User: The target is a bacterial DUF4325 domain-containing protein.

Target sequence: MKIVIKDTFSKDYITREAGEKLRNMIIQSNEVLTIDFSNTKIASTSFFDEAFAKLSDEKIQKKWKDFICIININELDKKLLIQITKNRNVDLF

Starting nanobody, numbered sequentially along the chain: EVQLQASGGGLVQAGGSLRLSCAASRSLDSIKFMGWYRQAPGKQRELVASIFSSGTKYYPDSVKGRFAISRDNAENTVYLQMNSLKPEDTAVYYCNTITRSPREFWGQGTQVTVSS

A model of the two together, with the target as the first chain:
């Protein structure tokens, strides 16, 4: 299944609410997810924390690296996402 | 940049088998994900098999038990073994990769036609 961030959240893709919605889509999915960051500039610790870092708080623990494929993320946002998830045992790359 | 070359399609009778190959221009060590998608006319492209660099594999229920994905790191090639083929499996099959960067790349399609 493919989730295109800008299509899914329009202009609201940097909020905690958008992050929570994305996290819920991830935990409810029964299939491999491709998350497409095309044409986004997140630069938001709040969004990445809510969407991805908080996966460490879910009762269902998956090897997220083997379930989530992130594509078209810019280098700044990739580095930010890696930093935010590093200490919470959420590996996405 | 990763170039993908898919091959092995063709015409086969229902109940038959085909093996698709997807050769990558780069070492599979630099690749996180390899997948096979199919698209029939008027339908959306769907994932039918995937393998992560860890060796973890995924199949949708429509092909589980009939299709098998494998890889050969020495040849930088991923295979799709398709058994017990049905007319409903008729589609253009595409291989796809996501690198560790990450970047997504697609091969050209190969036609699979299953006659009744």
């Amino acid at each position: 299944m493919k989730i295109v961030i800008k299509d899914t959240f329009s202009k609201d893709y940097i909020t905690r609410e958008a992050g929570e919605k994305l996290r819920n889509m991830i935990i409810q999915s029964n299939e491999v997810l491709t998350i497409d960051f095309s044409n986004t500039k997140i630069a938001s610790t709040s969004f990445f924390d809510e969407a991805f870092a908080k996966l460490s708080d879910e009762k269902i623990q998956k090897k997220w690296k083997d379930f989530i494929c992130i594509i078209n993320i810019n280098e700044l946002d990739k580095k930010l996402l890696i930093q935010i998830t590093k200490n919470r045992n959420v590996d996405l790359f | 940049e990763v170039q993908l070359q898919a091959s092995g399609g063709g015409l086969v009778q229902a109940g038959g088998s085909l093996r698709l190959s997807c050769a990558a221009s780069r070492s599979l060590d630099s690749i996180k994900f390899m997948g096979w998608y199919r698209q029939a006319p008027g339908k959306q492209r769907e994932l039918v098999a995937s393998i992560f660099s860890s060796g973890t594999k995924y199949y949708p229920d429509s092909v589980k038990g009939r299709f098998a994905i494998s890889r050969d790191n020495a040849e930088n090639t991923v295979y799709l073994q398709m058994n017990s083929l049905k007319p409903e499996d008729t589609a253009v099959y595409y291989c796809n990769t996501i690198t560790r960067s990450p970047r997504e790349f697609w091969g050209q399609g190969t036609q699979v036609t299953v006659s009744s």

Reply: The structures and outcomes discussed here are all computed predictions, not measurements.

User: The first candidate changes the binder by T56K and R100K. T56, in CDR2, hydrogen-bonds to and rests against target D66, while R100, in CDR3, only grazes target K78. Is this a better binder than the starting design?

Reply: Yes, it is predicted to be better, and it becomes the working design. K56 lies against target D66 without the hydrogen bond, and K100 stays peripheral. A positive charge beside the acidic D66 may help, though the two changes are not separated.

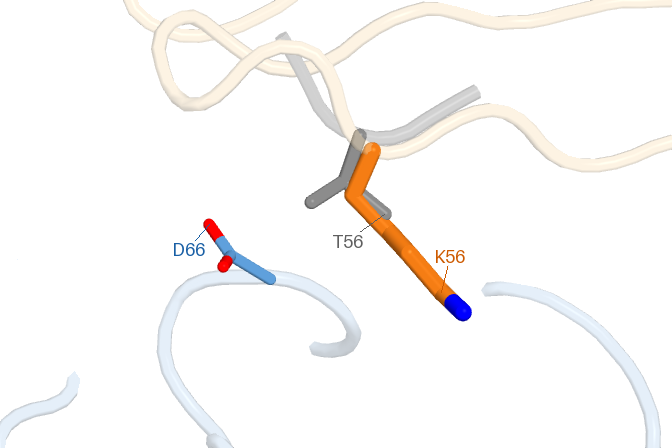
T56K beside target D66, with the old side chain in gray, the new one in orange and the target in blue. Each close-up shows one of several predicted models, with close polar atoms joined by dashes; the description keeps to bonds found in a majority of the models.

User: Next come F33I, S54Y and S101E. F33, in CDR1, touches target C69, S54 hydrogen-bonds to target D66, and the S101 backbone bonds to target K78. Is binding stronger or weaker than in the working design?

Reply: Much weaker, by prediction. No reliable bound arrangement emerges, so the cause is uncertain, but tyrosine may be too bulky for the serine's place beside target D66.

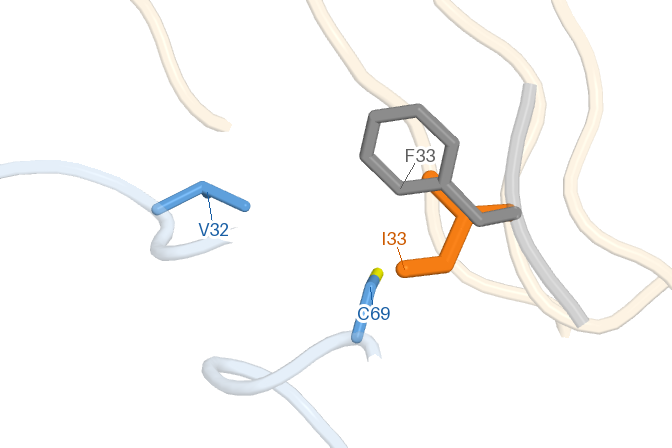
F33I laid onto the working design's pose, near target V32 and C69.

User: Could F33L with F52M weaken the interaction? F33 meets target C69, and F52, in CDR2, nestles against target V32, K65, D66, F67 and C69.

Reply: Yes, predicted binding falls sharply, and the binder cannot be placed with confidence. Both replacements are hydrophobic, which suggests that this patch also needs the shape of at least one ring.

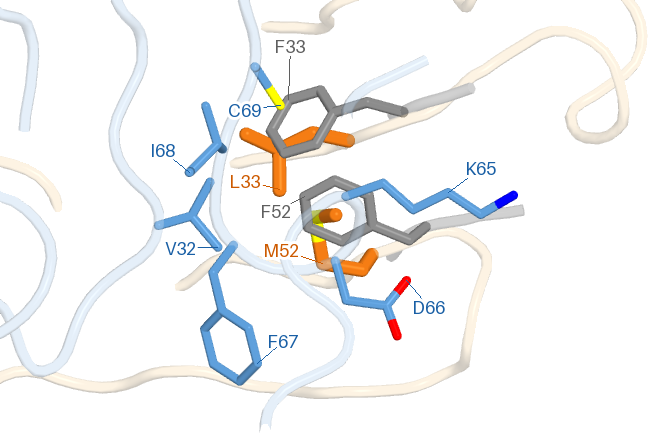
F52M and F33L with target V32 and K65 through C69.

User: Do F52M, S54F and I98T make a better binder? F52 covers the target's V32 and K65–C69 patch, S54 bonds to target D66, and I98, in CDR3, contacts target C69 and I71.

Reply: No, a far poorer one is predicted, with no dependable pose. Losing a ring, a hydrogen-bonding hydroxyl and a hydrophobic contact together probably removes too much support.

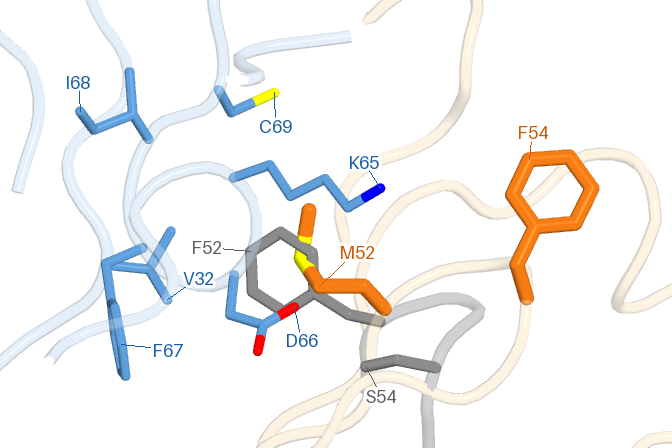
F52M and S54F with target V32 and K65 through C69.

User: F52I and S101E alter the ring on that patch and the residue whose backbone bonds to target K78. Is this candidate stronger or weaker?

Reply: It is expected to be much weaker. Its contacts are unresolved, but a branched isoleucine may be unable to cover the surface that a flat ring does.

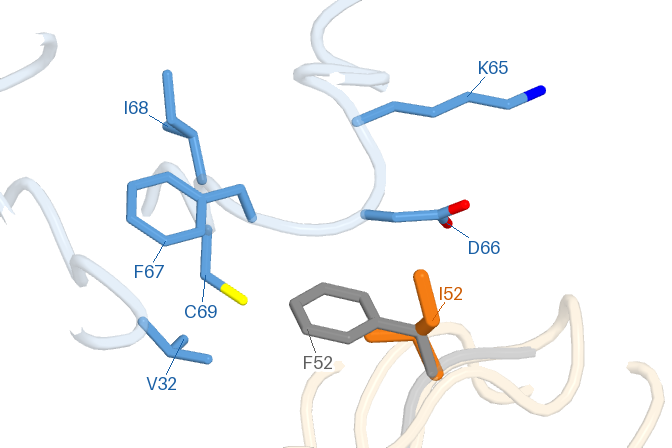
F52I overlaid on the working design's pose, with target V32 and K65 through C69.

User: Could F52T, S101G and P102S weaken binding? F52 sits on the patch around target F67, the S101 backbone bonds to target K78, and P102 leans on target K78 and F93.

Reply: Yes, the predicted loss is large. T52 hydrogen-bonds to target D66 but lacks the ring's packing, and G101 hardly reaches target K78. S102 bonds to the target's I70 backbone and pairs backbone to backbone with its N72. Elsewhere, binder F33 gains target V32 and binder Y58 gains target E31, but Y58 lets go of target D66, and binder K32 loses its bond to target K65. The disruption around position 52 probably outweighs the new bonds.

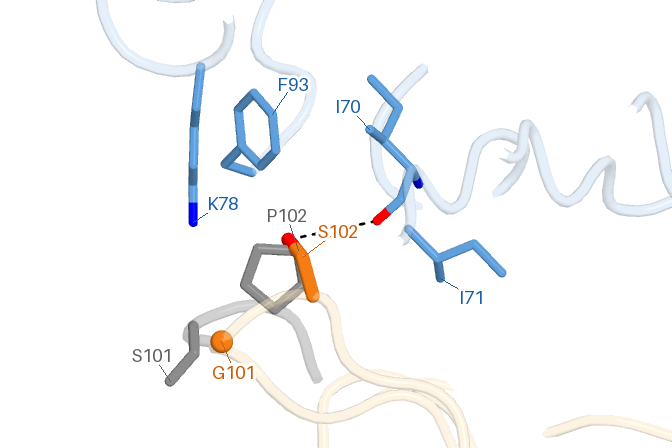
P102S and S101G with target I70, I71, K78 and F93.

User: Is a candidate with F33W, F52Q and Y58I better? F33 and F52 share target C69, while Y58, in CDR2, touches the target's V32, D66 and F67 and bonds to its D66 backbone.

Reply: No, it is modelled as far poorer and has no trustworthy pose. Reshaping all three aromatic residues plausibly breaks up the surface they present together.

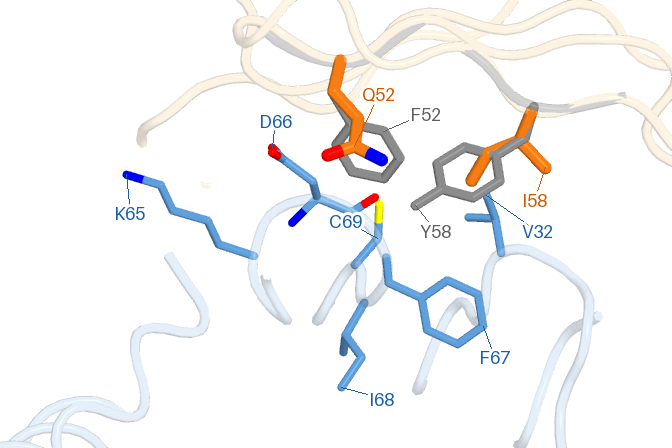
F52Q and Y58I placed on the working design's pose, with target V32 and K65 through C69.

User: Consider K32Y, F52I and Y58F. Binder K32, in CDR1, hydrogen-bonds to the target backbone at K65, I68 and L92 and touches its C69. F52 and Y58 both contact target V32, D66 and F67. Stronger or weaker?

Reply: Far weaker in the prediction, with the placement uncertain. Lysine's ammonium group can donate to several backbone carbonyls at once, which tyrosine cannot, so that loss may compound the other two.

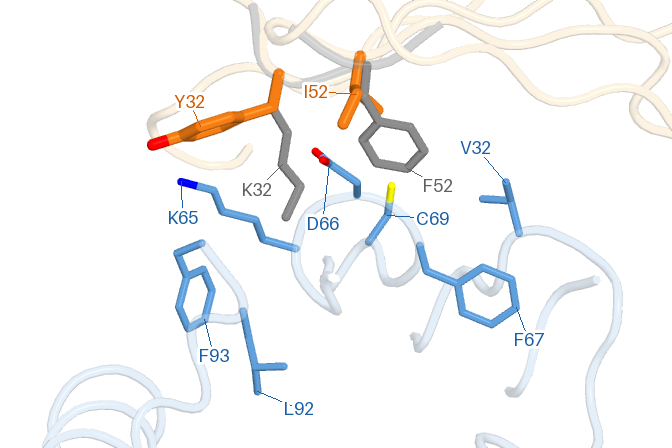
K32Y and F52I laid onto the working design's pose, with target residues including V32, K65, C69 and L92.

User: Could S30I, Y58F and S101A weaken the interaction? S30 has no lasting target contact, Y58 rests on target V32, D66 and F67 and bonds to the D66 backbone, and the S101 backbone bonds to target K78.

Reply: Yes, weaker binding is expected. I30 still has no stable partner, and A101 keeps the backbone bond. F58 retains only target V32, and binder K32 loses its bond to target K65. The missing tyrosine hydroxyl is the likeliest cause, although it is not isolated.

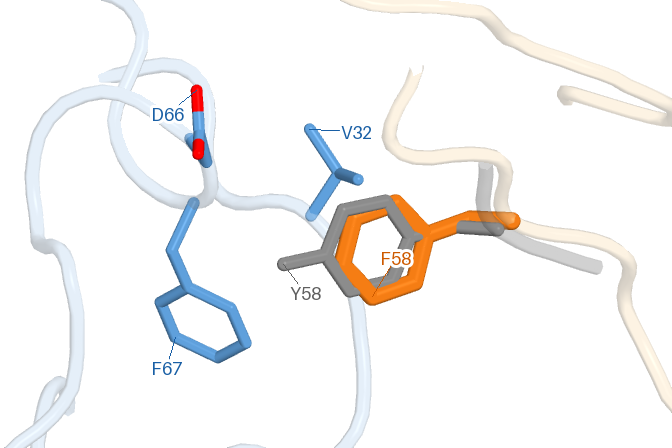
Y58F with target V32, D66 and F67.

User: Is the F52M and S101Y version better? It replaces the ring spanning target V32 and the K65–C69 patch, and the serine whose backbone holds target K78.

Reply: No, it is predicted to be much poorer, and no clear pose emerges. F52M has now fared badly with different companions, pointing to methionine as a poor substitute for the ring.

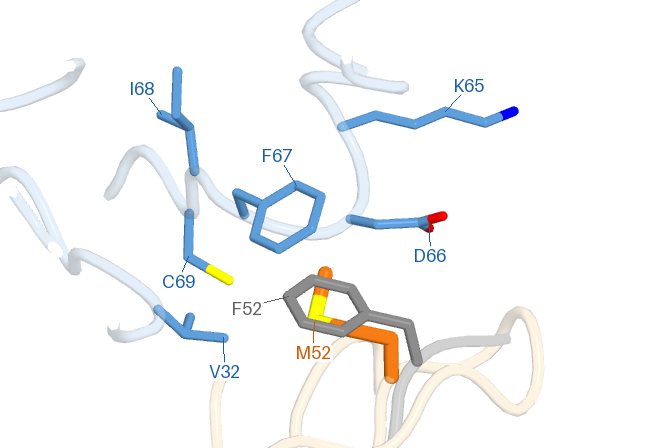
F52M with target V32 and K65 through C69.

User: What about S54L, Y58E and S101V? S54 and Y58 both hydrogen-bond to target D66, and the S101 backbone to target K78. Stronger or weaker?

Reply: Computed binding is much weaker. There are no reliable contacts to read, but leucine cannot replace the serine's bond, and a glutamate near target D66 may be repelled.

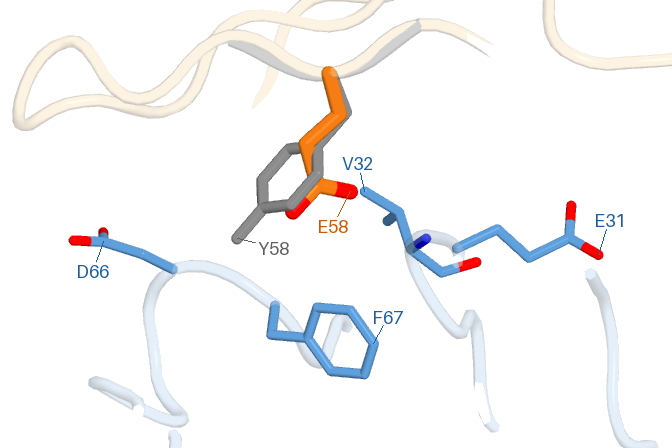
Y58E overlaid on the working design's pose, with target E31, V32, D66 and F67.

User: Could K32L with F52V weaken binding? Binder K32 links the target backbone at K65, I68 and L92, and F52 covers the neighboring patch.

Reply: Yes, severely, according to the prediction, which leaves the pose unsettled. Leucine's side chain cannot hydrogen-bond and valine is much smaller than phenylalanine, so two anchors probably go at once.

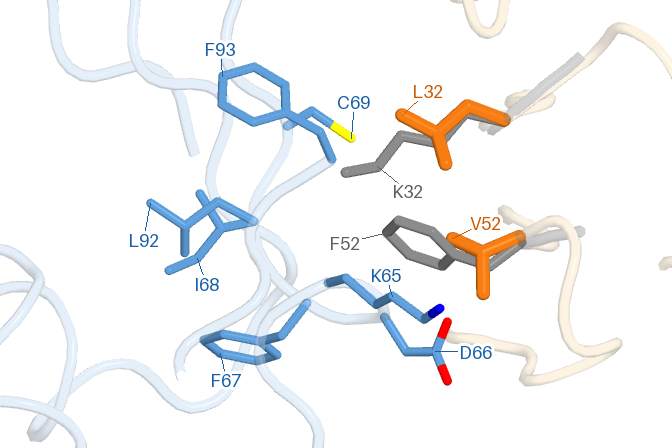
K32L and F52V placed on the working design's pose, with target K65 through C69, L92 and F93.

User: Do F33Y, Y58M and P102S give a better binder? F33 touches target C69, Y58 engages target V32, D66 and F67, and P102 rests against target K78 and F93.

Reply: Yes, this candidate is predicted to bind better and becomes the working design. Y33 touches target V32 as well as C69. M58 contacts target E31, V32 and F67, giving up D66. S102 hydrogen-bonds to the target's I70 backbone and, through its own backbone, to that of target N72, while binder S101 loses its bond to target K78. The new bonds at the end of the target's I68–I71 strand may more than repay those losses.

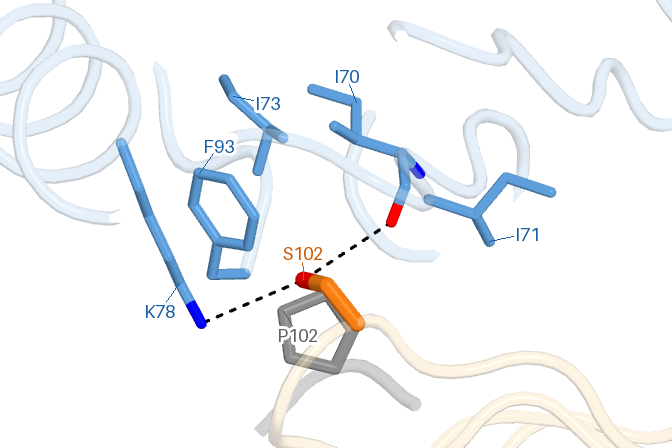
P102S with target I70, I71, I73, K78 and F93.

User: S101D and R103H change CDR3 residues that merely brush target K78 and N72, respectively. Is this candidate stronger or weaker?

Reply: Neither, it is predicted to be about on par, so the working design stays. D101 and H103 remain just as marginal, which probably explains why the altered charge matters little.

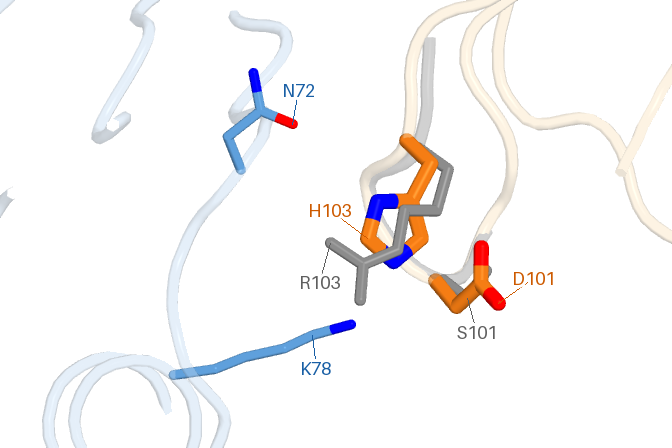
R103H and S101D with target N72 and K78.

User: Could S50Y, F52L and I98V weaken the interaction? S50 skims target V32, F52 covers it and the K65–C69 patch, and I98 lies against target C69 and I71.

Reply: Yes, a steep drop is predicted, without a credible pose. Tyrosine may crowd the interface while leucine and valine leave gaps.

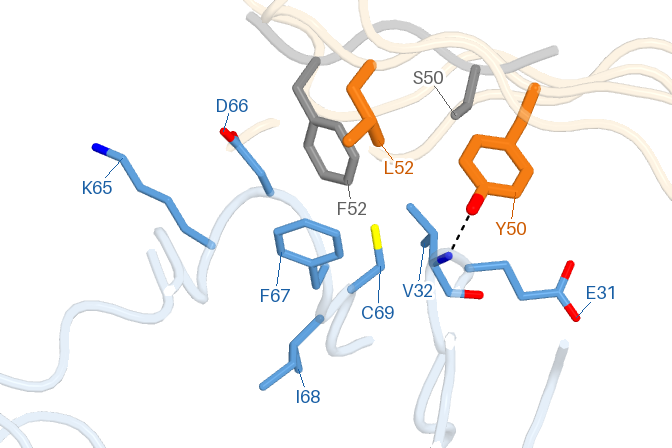
F52L and S50Y with target E31, V32 and K65 through C69.

User: Is the S54Q and K56P version better? S54 hydrogen-bonds to target D66, and K56 lies against the same residue.

Reply: No, it is expected to bind far more poorly, and its placement is unreliable. Glutamine may be too long for the serine's bond, while proline removes a positive charge and could distort CDR2.

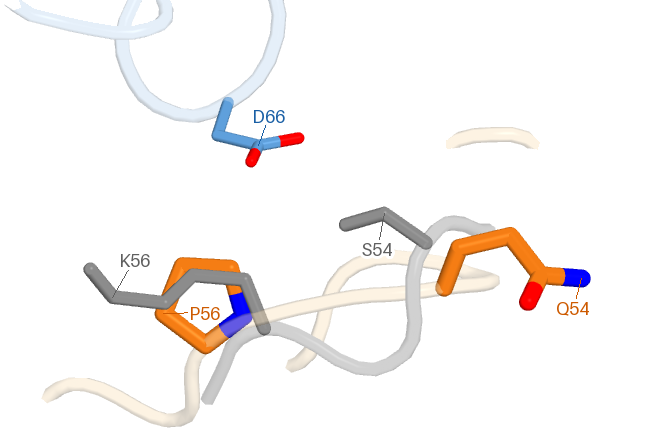
S54Q and K56P beside target D66.

User: With K100R and S102A, is binding stronger or weaker? K100 hardly touches target K78, and S102 bonds to the target backbone at I70 and N72.

Reply: Weaker, by prediction. R100 gains a backbone bond to target K78, and A102 keeps the bond to target N72 but loses the one to I70. That suggests the serine hydroxyl matters, though restoring arginine may also contribute.

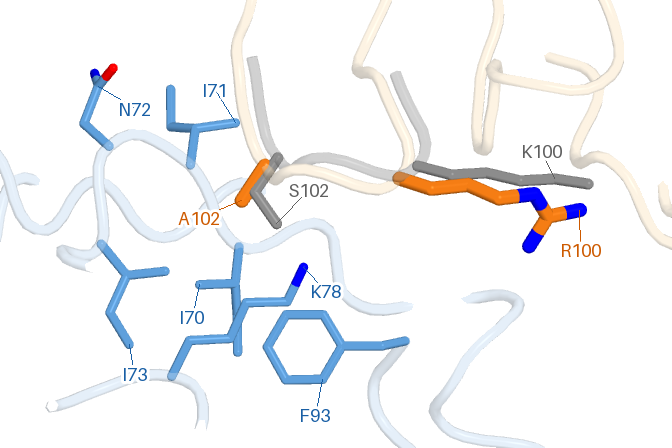
S102A and K100R with target I70 through I73, K78 and F93.

User: Could Y33R, F52Y and S101T weaken binding? Y33 and F52 share target V32 and C69, F52 also covers target K65 through F67, and S101 grazes target K78.

Reply: Yes, modelled binding is far weaker, with no convincing pose. Arginine brings charge to a hydrophobic spot, and position 52 may lack room for even an added hydroxyl.

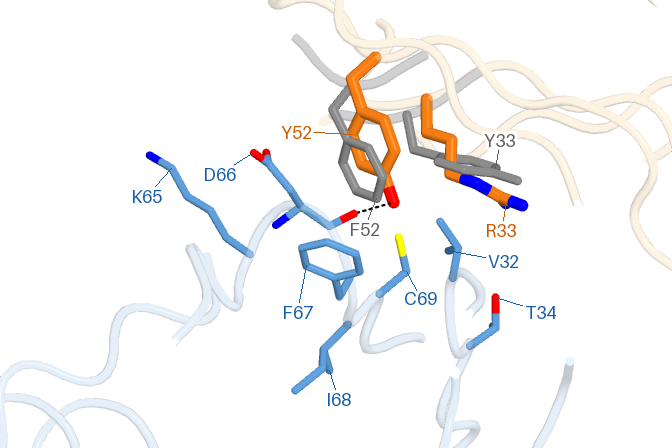
F52Y and Y33R with target V32, T34 and K65 through C69.

User: Do Y33F and M58Y make a better binder? Y33 rests on target V32 and C69, and M58 on target E31, V32 and F67.

Reply: Yes, predicted binding improves, and this becomes the working design. F33 keeps both contacts. Y58 touches target V32, D66 and F67 and restores the bond to the D66 backbone, a plausible source of the gain.

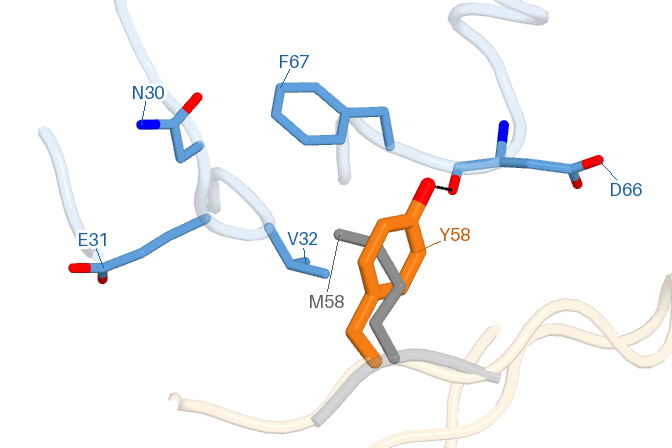
M58Y with target N30, E31, V32, D66 and F67.

User: Which design is best overall?

Reply: This last working design, which has a confidently modelled interface and is predicted to bind far better than the start. It carries T56K, R100K and P102S. With positions 33 and 58 restored, only P102S separates it from the first candidate, so that change accounts for the predicted gain between them.

Its sequence is: EVQLQASGGGLVQAGGSLRLSCAASRSLDSIKFMGWYRQAPGKQRELVASIFSSGKKYYPDSVKGRFAISRDNAENTVYLQMNSLKPEDTAVYYCNTITKSSREFWGQGTQVTVSS

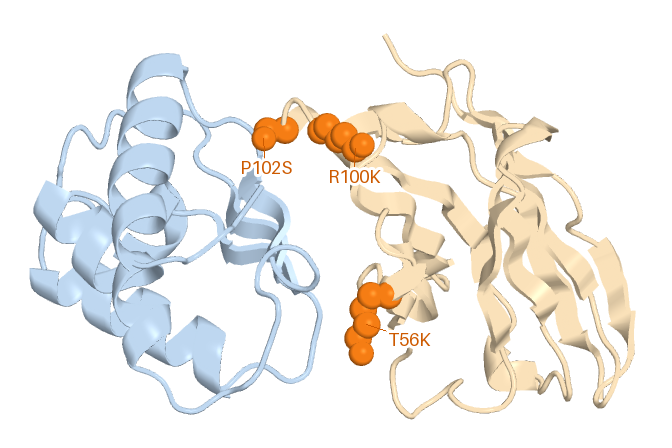
The whole final complex, with the target in pale blue, the binder in pale orange and side chains that differ from the start as orange spheres.

User: What does this target want from a binder?

Reply: The predictions favor an aromatic cluster of binder F33, F52 and Y58 over target V32 and the K65–C69 stretch, with the Y58 hydroxyl available for the D66 backbone. Around target D66, they favor a small polar S54 and a positive K56. The target's backbone offers further anchors, at K65, I68 and L92 for binder K32, and at I70 and N72 for binder S102, where serine outperforms proline. Binder I98 supplies hydrophobic contact with target C69 and I71. Binder E104, never varied, also touches I71 and forms a salt bridge with target K2.

The predictions argue most consistently against replacing F52, since every candidate that does so fares far worse, although always alongside other changes. With the same caveat, they disfavor larger residues at binder position 54, losing the lysine at 32 and shrinking I98. Binder positions 101 and 103 appear more tolerant once S102 is in place.